# A minibinder for the strands and loops of a single-stranded DNA-binding protein

This site asks a binder to cover exposed aromatic and aliphatic side chains while accommodating the acids, bases and backbone groups scattered among them. Nonpolar surface generally gains from burial, but a polar group that loses its water needs a new partner. Here both kinds lie close together, on several strands and an adjoining loop of a single-stranded DNA-binding protein from Bifidobacteriaceae.

Target sequence, possibly one domain of the protein: MAQQQSTVTISGYVGAEPVSFGRNENFPACSLRIASTQSYYRNDEHQWHDRPTTWMTVKAYRTLASNVLKSVHKGDAIMVYGNLSTESWTKDGNDYNRLILEACAIGHDLNRGTTQFTKRTNQSDTNNQTEKSAQTEEHTHSEKSAQTEQTNSHSHAMNDEFGGDADI

Starting minibinder, 79 residues: GGEEEEYELEEAEELHDLEEFKEEIEEDLEEVKETGDLSEAYKLLRWLRNLHGYFKTSRPKAYIRRMMRKVQRVIRRIQ

Structure prediction before any mutation:
């Protein structure tokens, strides 16, 4: 039996500076709006036209939210992978609902520009910062084809199941 | 519906979002008034400026501008 999911990927531009939910450092959260506009070619006019812009509210939590607030700004081109969720409410006797996107991952769209990546190193590992070494990496967990081994090799140990950041 | 209906729906959505922020805005404003911490007051003002740009419809923007003016008044009193 499988859970029902509405997973989507949307790309577009950030419509306003992302906003945090207050100052609660223990539960970072943020919201942003993405504007996605599709274009199509119109043969009878020999030119490109835009469909109406799709606006979507994107919410992010925890470490992703903190990184978004530092890295993503108004006007940036991004891609968001996440799950649709419905919000519903009643106001003045009227019922409303809308879809939002709860992000699993957010990244810049490199078709539209360049960016500079800074890897976040656990401070307990190094106590200080050896950012230099971290910058040149490829990921150390390069998960090479563990697949061939089907799995199983376990060496992959557990982590795999959990994405690379096994620490909570 | 026409443009008017679409704007009204967008404003209803934005007013709903605003409710998530109102409680936090009011708490932060009271905290800044109580502590007199100028650095926190400027952080709150910057956050409100971002919220103003985040909303597109007029009633949420008007609320945010009102809160910004309250923070600006607090900043003057601390300085």
């Amino acid at each position: 039996m499988a859970q029902q999911q509405s997973t989507v990927t949307i790309s577009g531009y950030v419509g306003a500076e992302p906003v945090s939910f207050g100052r609660n450092e223990n539960f970072p959260a943020c919201s942003l709006r993405i504007a996605s506009t599709q274009s199509y070619y119109r043969n009878d006019e020999h030119q490109w036209h835009d469909r109406p812009t799709t606006w979507m509210t994107v919410k992010a939590y925890r470490t992703l939210a903190s990184n978004v607030l530092k890295s993503v700004h108004k006007g940036d081109a991004i891609m968001v992978y996440g799950n649709l969720s419905t919000e519903s409410w009643t106001k003045d006797g009227n019922d409303y609902n809308r879809l939002i996107l709860e992000a699993c991952a957010i990244g810049h769209d490199l078709n539209r520009g360049t960016t500079q990546f800074t890897k976040r190193t656990n401070q307990s590992d190094t106590n200080n910062q050896t950012e230099k070494s971290a910058q040149t990496e490829e990921h150390t967990h390069s998960e090479k084809s563990a697949q061939t081994e089907q799995t199983n090799s376990h060496s992959h140990a557990m982590n795999d199941e959990f994405g690379g950041d096994a620490d909570i | 519906g026409g443009e008017e209906e679409e704007y009204e729906l967008e404003e209803a959505e934005e007013l709903h979002d605003l409710e998530e922020f109102k409680e936090e805005i009011e708490e932060d404003l009271e905290e800044v008034k109580e502590t007199g911490d100028l650095s926190e007051a400027y952080k709150l003002l910057r956050w409100l400026r971002n919220l103003h740009g985040y909303f597109k419809t007029s009633r949420p923007k008007a609320y945010i501008r009102r809160m910004m003016r309250k923070v600006q008044r607090v900043i003057r009193r601390i300085q």

All structures and binding verdicts here come from computation, not experiment.

At the start, binder helix 1 runs from target W89, Y96 and R98 across to the loop around target F21 and G22. Helix 2 meets that loop at target E17, V19 and S20, and a strand at target S31 to R33. Each design applies one or more swaps to the reference, meaning the best design so far.

## The loop and the strands beside it

The first design combines E24H in helix 1 with W47N in helix 2, and it is a better predicted binder than the start. Binder E24 hydrogen-bonds to the backbone of target G22 and R23. H24 keeps the G22 contacts, adds a hydrogen bond to target S20 and rests against target F21. N47 holds the target S20 backbone as the tryptophan does, though it gives up the side-chain bond. Elsewhere, binder H16 gains a hydrogen bond to target E87, and binder E23 a salt bridge to target R23. Neither swap can take the credit alone, and both enter the new reference.

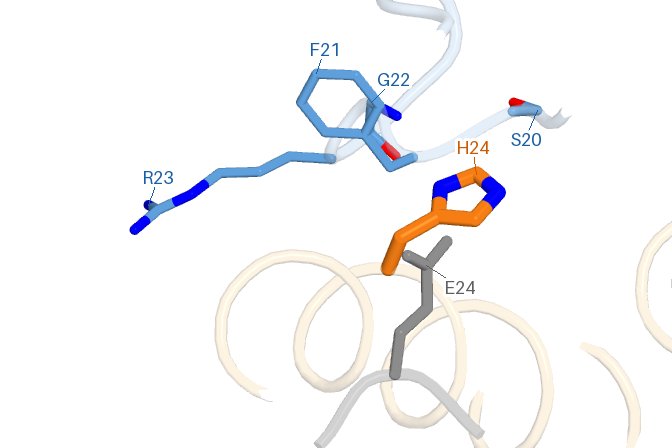
E24H beside target S20, F21, G22 and R23, with the old side chain in gray, the new one in orange and target residues in blue. These views use one predicted model apiece and draw its polar contacts as dashes; the description keeps to bonds found in a majority of the models.

With E27D in helix 1, the design is neither a better nor a poorer predicted binder. The glutamate only grazes target R23, and the shorter aspartate makes no lasting contact, so there seems little to lose. The reference stands.

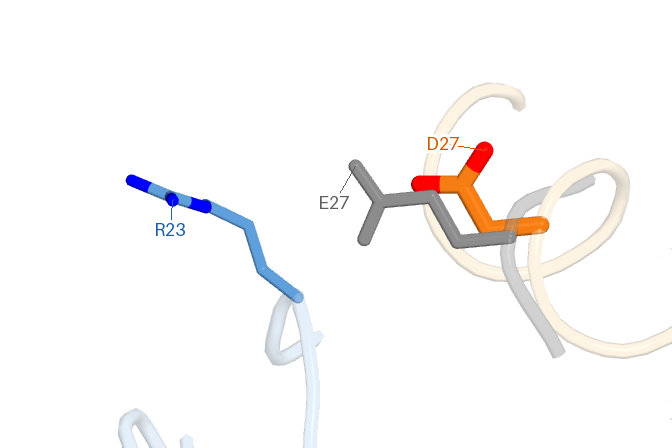
E27D near target R23.

Y54T in helix 2 gives a far poorer predicted binder. The tyrosine lies across target V19, S31, L32 and R33 and hydrogen-bonds to S31. With threonine, the binder cannot be placed reliably on the target, so there are no new contacts to read. A short, branched side chain probably cannot cover the same surface. Y54 stays.

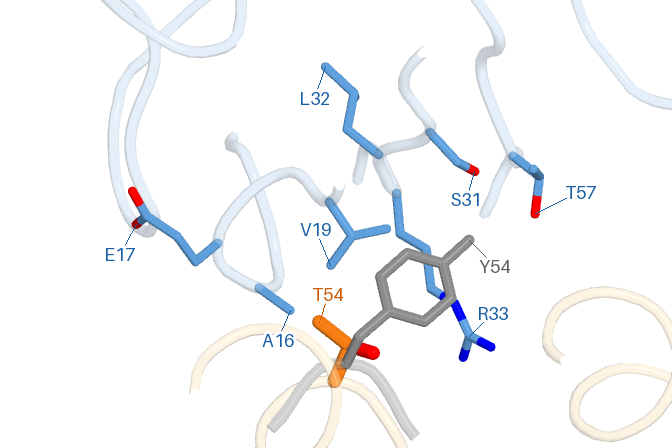
Y54T laid onto the earlier design's pose, with target residues including V19, S31, L32 and R33.

Pairing E13K with D17Q in helix 1 makes a much poorer predicted binder. K13 still lies against target W89 and R98. Q17 trades the aspartate's salt bridge with target R98 for hydrogen bonds to R98 and S31, and the bonds from binder H16 to target E87 and binder N47 to the target S20 backbone disappear. Removing two acids and adding a base beside an arginine is a plausible cause, although the two swaps cannot be judged separately. Both are dropped.

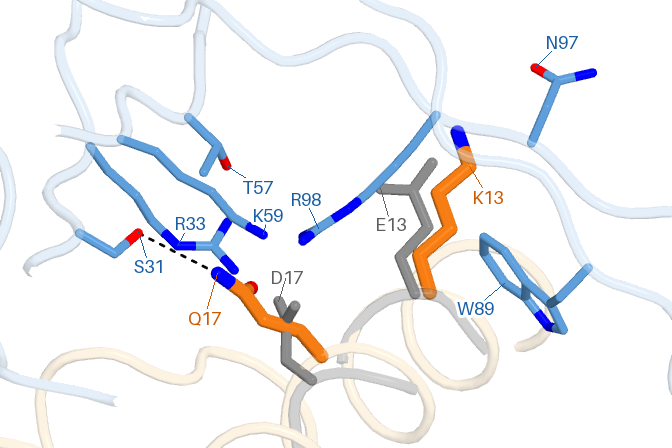
D17Q and E13K, with the old binder laid onto the new pose, near target S31, R33, W89 and R98.

## Nonpolar patches and their surroundings

The design carrying L15Y in helix 1 is a better predicted binder. Leucine scarcely reaches target K91, whereas tyrosine settles against both W89 and K91, and the backbone of binder A12 picks up a hydrogen bond to target W89. A broad ring suits both an indole and the hydrocarbon stem of a lysine, which likely explains the gain. Y15 joins the reference.

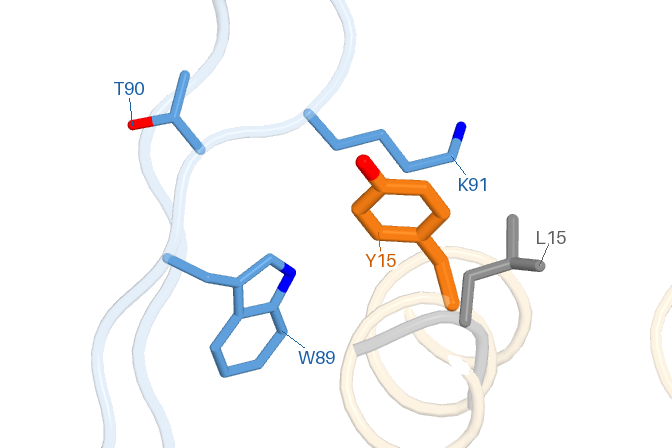
L15Y beside target W89, T90 and K91.

L51M in helix 2 yields a better predicted binder and is carried forward. Both side chains sit on target V19, and the only added contact is between binder H24 and target S20. Flexible methionine may fit the valine more comfortably, but the contacts do not establish the reason.

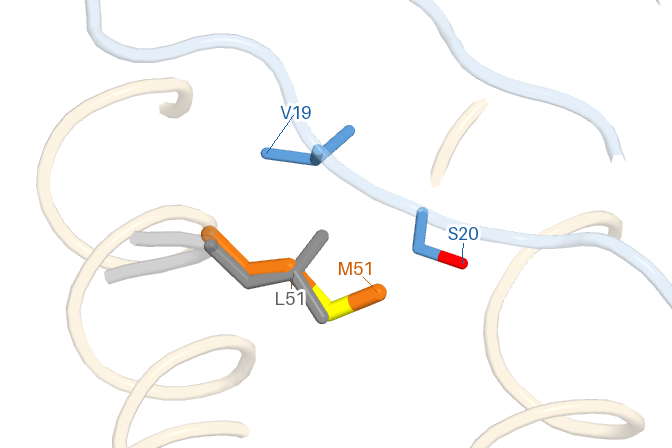
L51M next to target V19 and S20.

Swapping in E26L on helix 1 leaves a comparable predicted binder. Neither side chain has a steady partner on the target, consistent with a position outside the interface. The reference keeps E26.

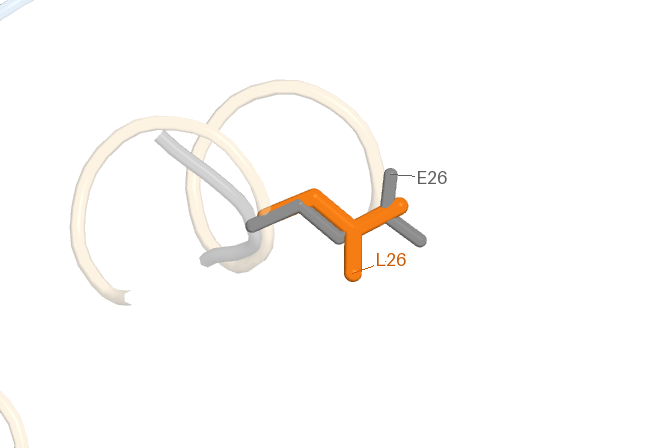
E26L, with no target residue close enough to be drawn.

H24V in helix 1 produces about as good a predicted binder as the reference. Valine cannot make the histidine's hydrogen bond to the target G22 backbone, but it still lies along the loop, touching target F21, G22 and R23. That bond appears dispensable when nonpolar contact takes its place. H24 remains.

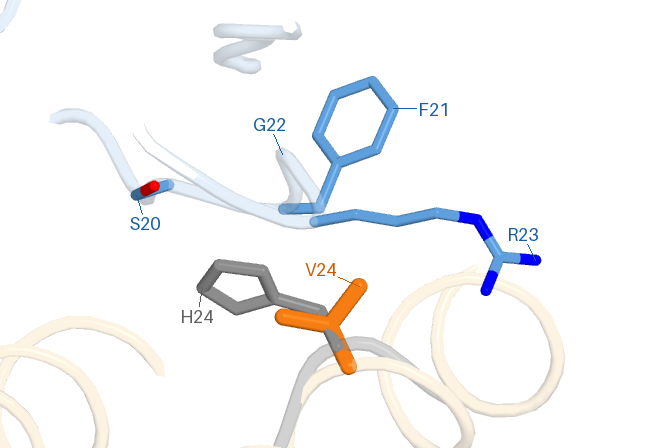
H24V along target S20, F21, G22 and R23.

The E19M design, altered in helix 1, is a similar predicted binder and is not adopted. The pose shifts, bringing binder E40 near the like-charged target E25, but neither glutamate nor methionine at position 19 engages the target consistently.

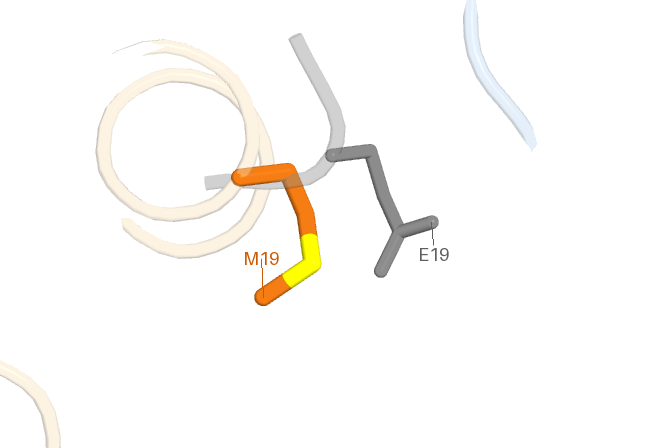
E19M, with no target residue near enough to show.

## Around target V19, F21 and R23

Together, F21W in helix 1 and Y54F in helix 2 give a predicted binder on a par with the reference. Binder W21 keeps the contacts with target V19 and F21 but loses the one with S31. F54 covers the same target residues as tyrosine, without the hydrogen bond to S31. This suggests that the ring matters more than its hydroxyl, though the paired swap leaves some uncertainty. Neither is kept.

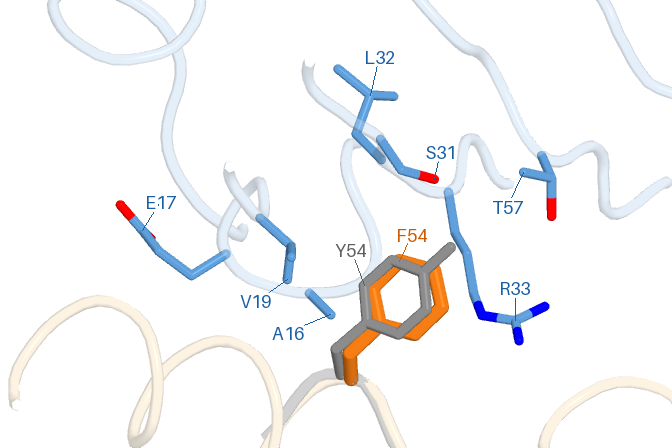
Y54F among target residues including V19, S31, L32 and R33.

After E20T in helix 1, the design is a roughly equivalent predicted binder. Threonine still touches target F21, while the salt bridge to target K59 and the close approach to the acidic target E87 both go. The lost attraction and the relieved repulsion may cancel. E20 stays in the reference.

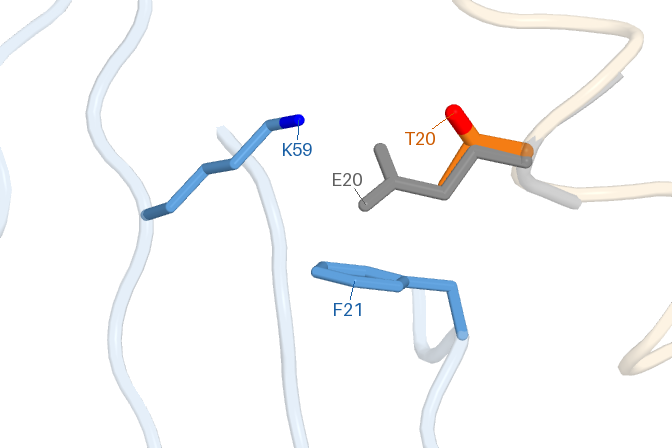
E20T beside target F21 and K59.

On its own, binder F21W makes neither a better nor a poorer predicted binder. As in the paired design, tryptophan rests on target V19 and F21 without the phenylalanine's contact to S31. Either aromatic side chain seems to serve this patch, and the reference retains phenylalanine.

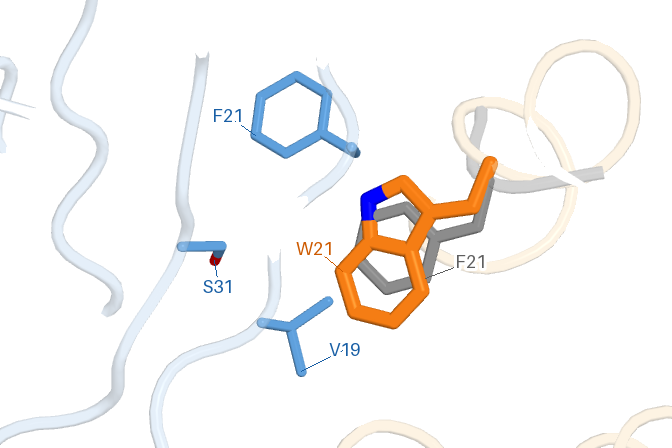
Binder F21W, with the old binder laid onto the new pose, against target V19, F21 and S31.

E27L in helix 1 results in much the same quality of predicted binder. Leucine, like glutamate, only brushes target R23. The pose moves and binder H24 gains a hydrogen bond to the target S20 backbone, with no evident benefit. The swap is set aside.

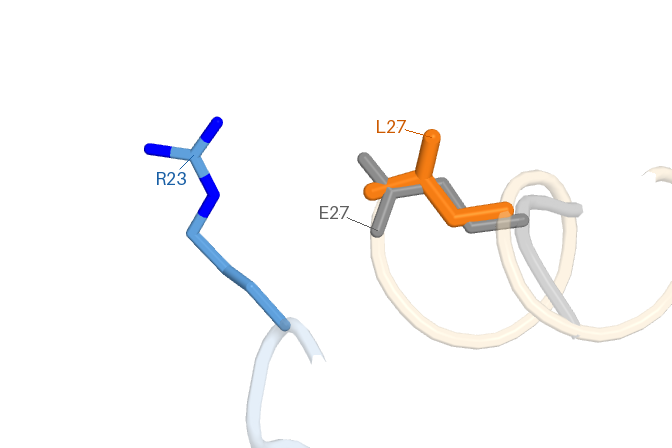
E27L near target R23.

Restoring two starting residues in helix 2, through N47W and M51L, gives a poorer predicted binder. L51 still meets target V19, and W47 makes more extensive loop contact than asparagine, reaching from target S20 to R23. The pose shifts, and binder D28 gains a salt bridge to target R23, but binder H24 loses its contact with target S20 and its bond to the G22 backbone, and binder E20 leaves target F21. The bulky indole may gain its contacts at its neighbours' expense. However, M51L undoes an earlier improvement and could account for the decline itself. N47 and M51 stay.

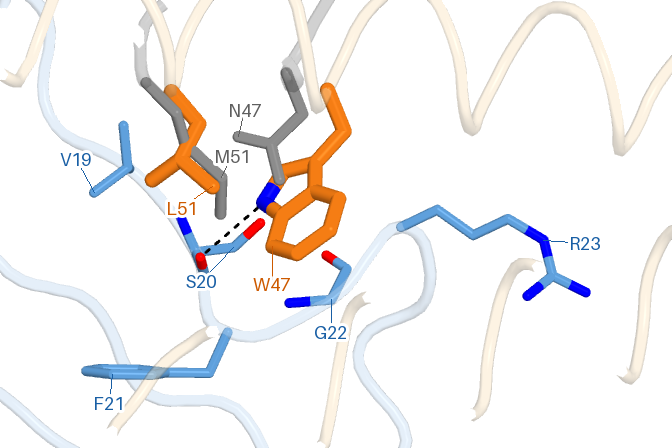
N47W and M51L along target V19, S20, F21, G22 and R23.

## Polar groups on the strands and loop

A design with H16L in helix 1 and N47I in helix 2 is a far poorer predicted binder. L16 still lies against target E87 and W89, but cannot hydrogen-bond to E87 as histidine does. I47 loses the asparagine's bond to the target S20 backbone and hardly meets that residue. Both swaps take a partner from a polar target group, a likely source of the penalty, though their shares are unknown. Neither goes forward.

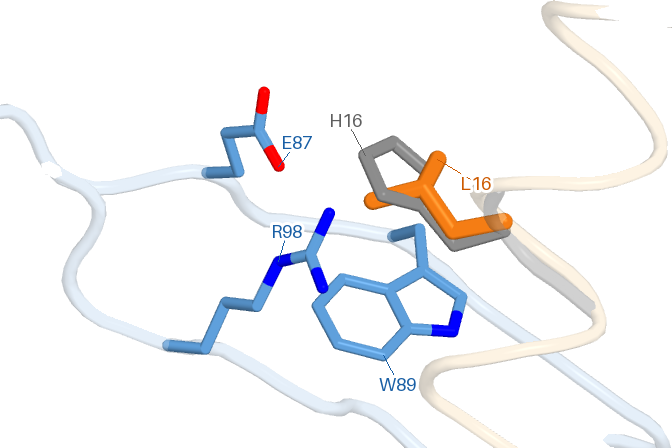
H16L beside target E87, W89 and R98.

Y54R in helix 2 leaves the design about level with the reference as a predicted binder. Arginine gives up the tyrosine's contacts with target V19 and L32, but lies against S31 and R33 and hydrogen-bonds to both the side chain and backbone of S31. Length and polar bonding can apparently stand in for a ring, even next to a target arginine. The reference keeps Y54.

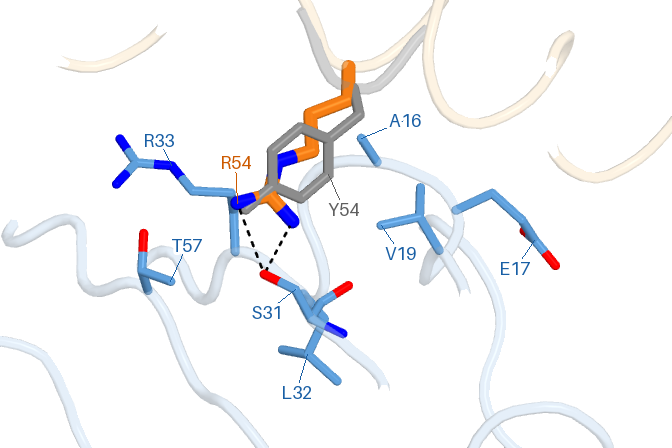
Y54R with target residues including V19, S31, L32 and R33.

With N50R in helix 2, the result is an equally good predicted binder, or nearly so. Asparagine simply touches target E17. In a shifted pose, arginine adds a salt bridge to it and hydrogen bonds to the backbone of target P18 and L69. The cost of desolvating and ordering a long charged side chain may offset these bonds. N50 remains.

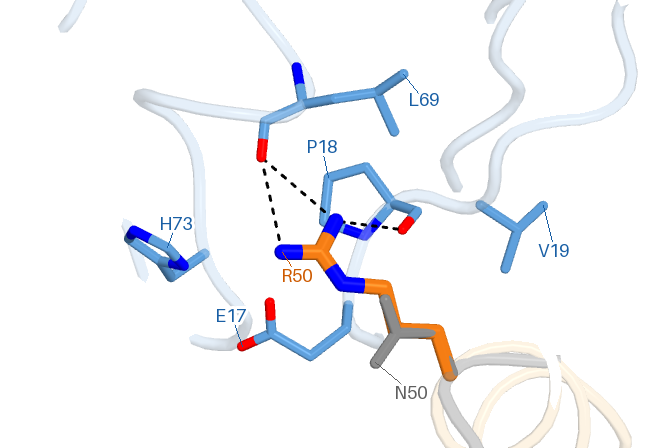
N50R, with the old binder laid onto the new pose, near target E17, P18 and L69.

Combining E27D in helix 1 with Y54A in helix 2 makes a poorer predicted binder, and both are discarded. Position 27 skims target R23 before and after. Alanine loses the tyrosine's hold on target S31 to R33 and only grazes A16 and V19 as the pose shifts. Since E27D alone makes little difference on an earlier reference, Y54A is the likelier cause.

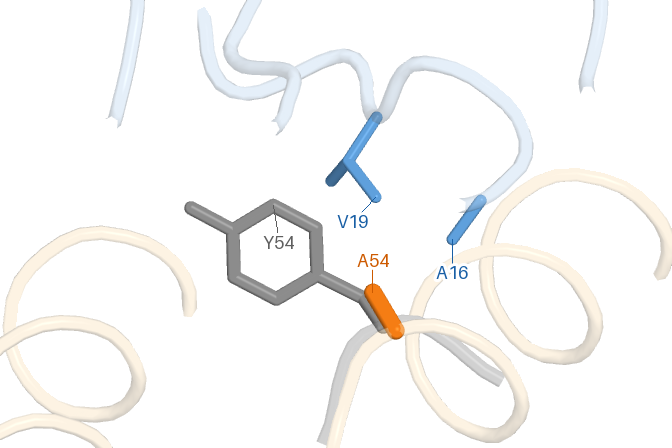
Y54A, with the old binder laid onto the new pose, near target A16 and V19.

## The whole interface

The best design carries L15Y, E24H, W47N and L51M. It is a far better predicted binder than the start, and its interface is modelled with confidence.

Final sequence: GGEEEEYELEEAEEYHDLEEFKEHIEEDLEEVKETGDLSEAYKLLRNLRNMHGYFKTSRPKAYIRRMMRKVQRVIRRIQ

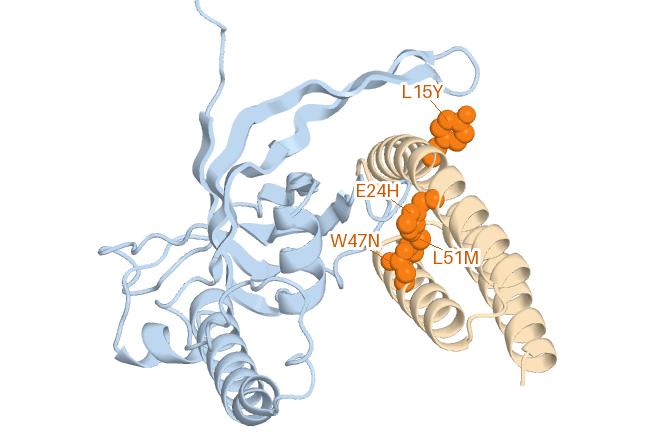
The final complex, with the target in pale blue, the binder in pale orange and side chains that differ from the start as orange spheres.

The predictions favor a large side chain at binder position 54 that reaches target S31 and R33. Tyrosine and arginine both serve, as does phenylalanine, tested alongside F21W. They also favor tyrosine at 15 against target W89 and K91, and methionine at 51 on target V19. Binder position 21 accepts phenylalanine or tryptophan over target V19 and F21, and position 24 accepts histidine or valine along the loop.

Around this packing, the predictions favor keeping polar partners: binder E13 and D17 near target R98, H16 for target E87, and N47 for the target S20 backbone. That evidence comes from paired swaps, so no single one of these residues is shown to be essential. The swaps tried at binder positions 19, 20, 26, 27 and 50 offer no predicted gain, even where they add bonds. The changes to avoid are a small side chain at 54, a joint move toward positive charge at 13 and 17, and nonpolar replacements for both 16 and 47.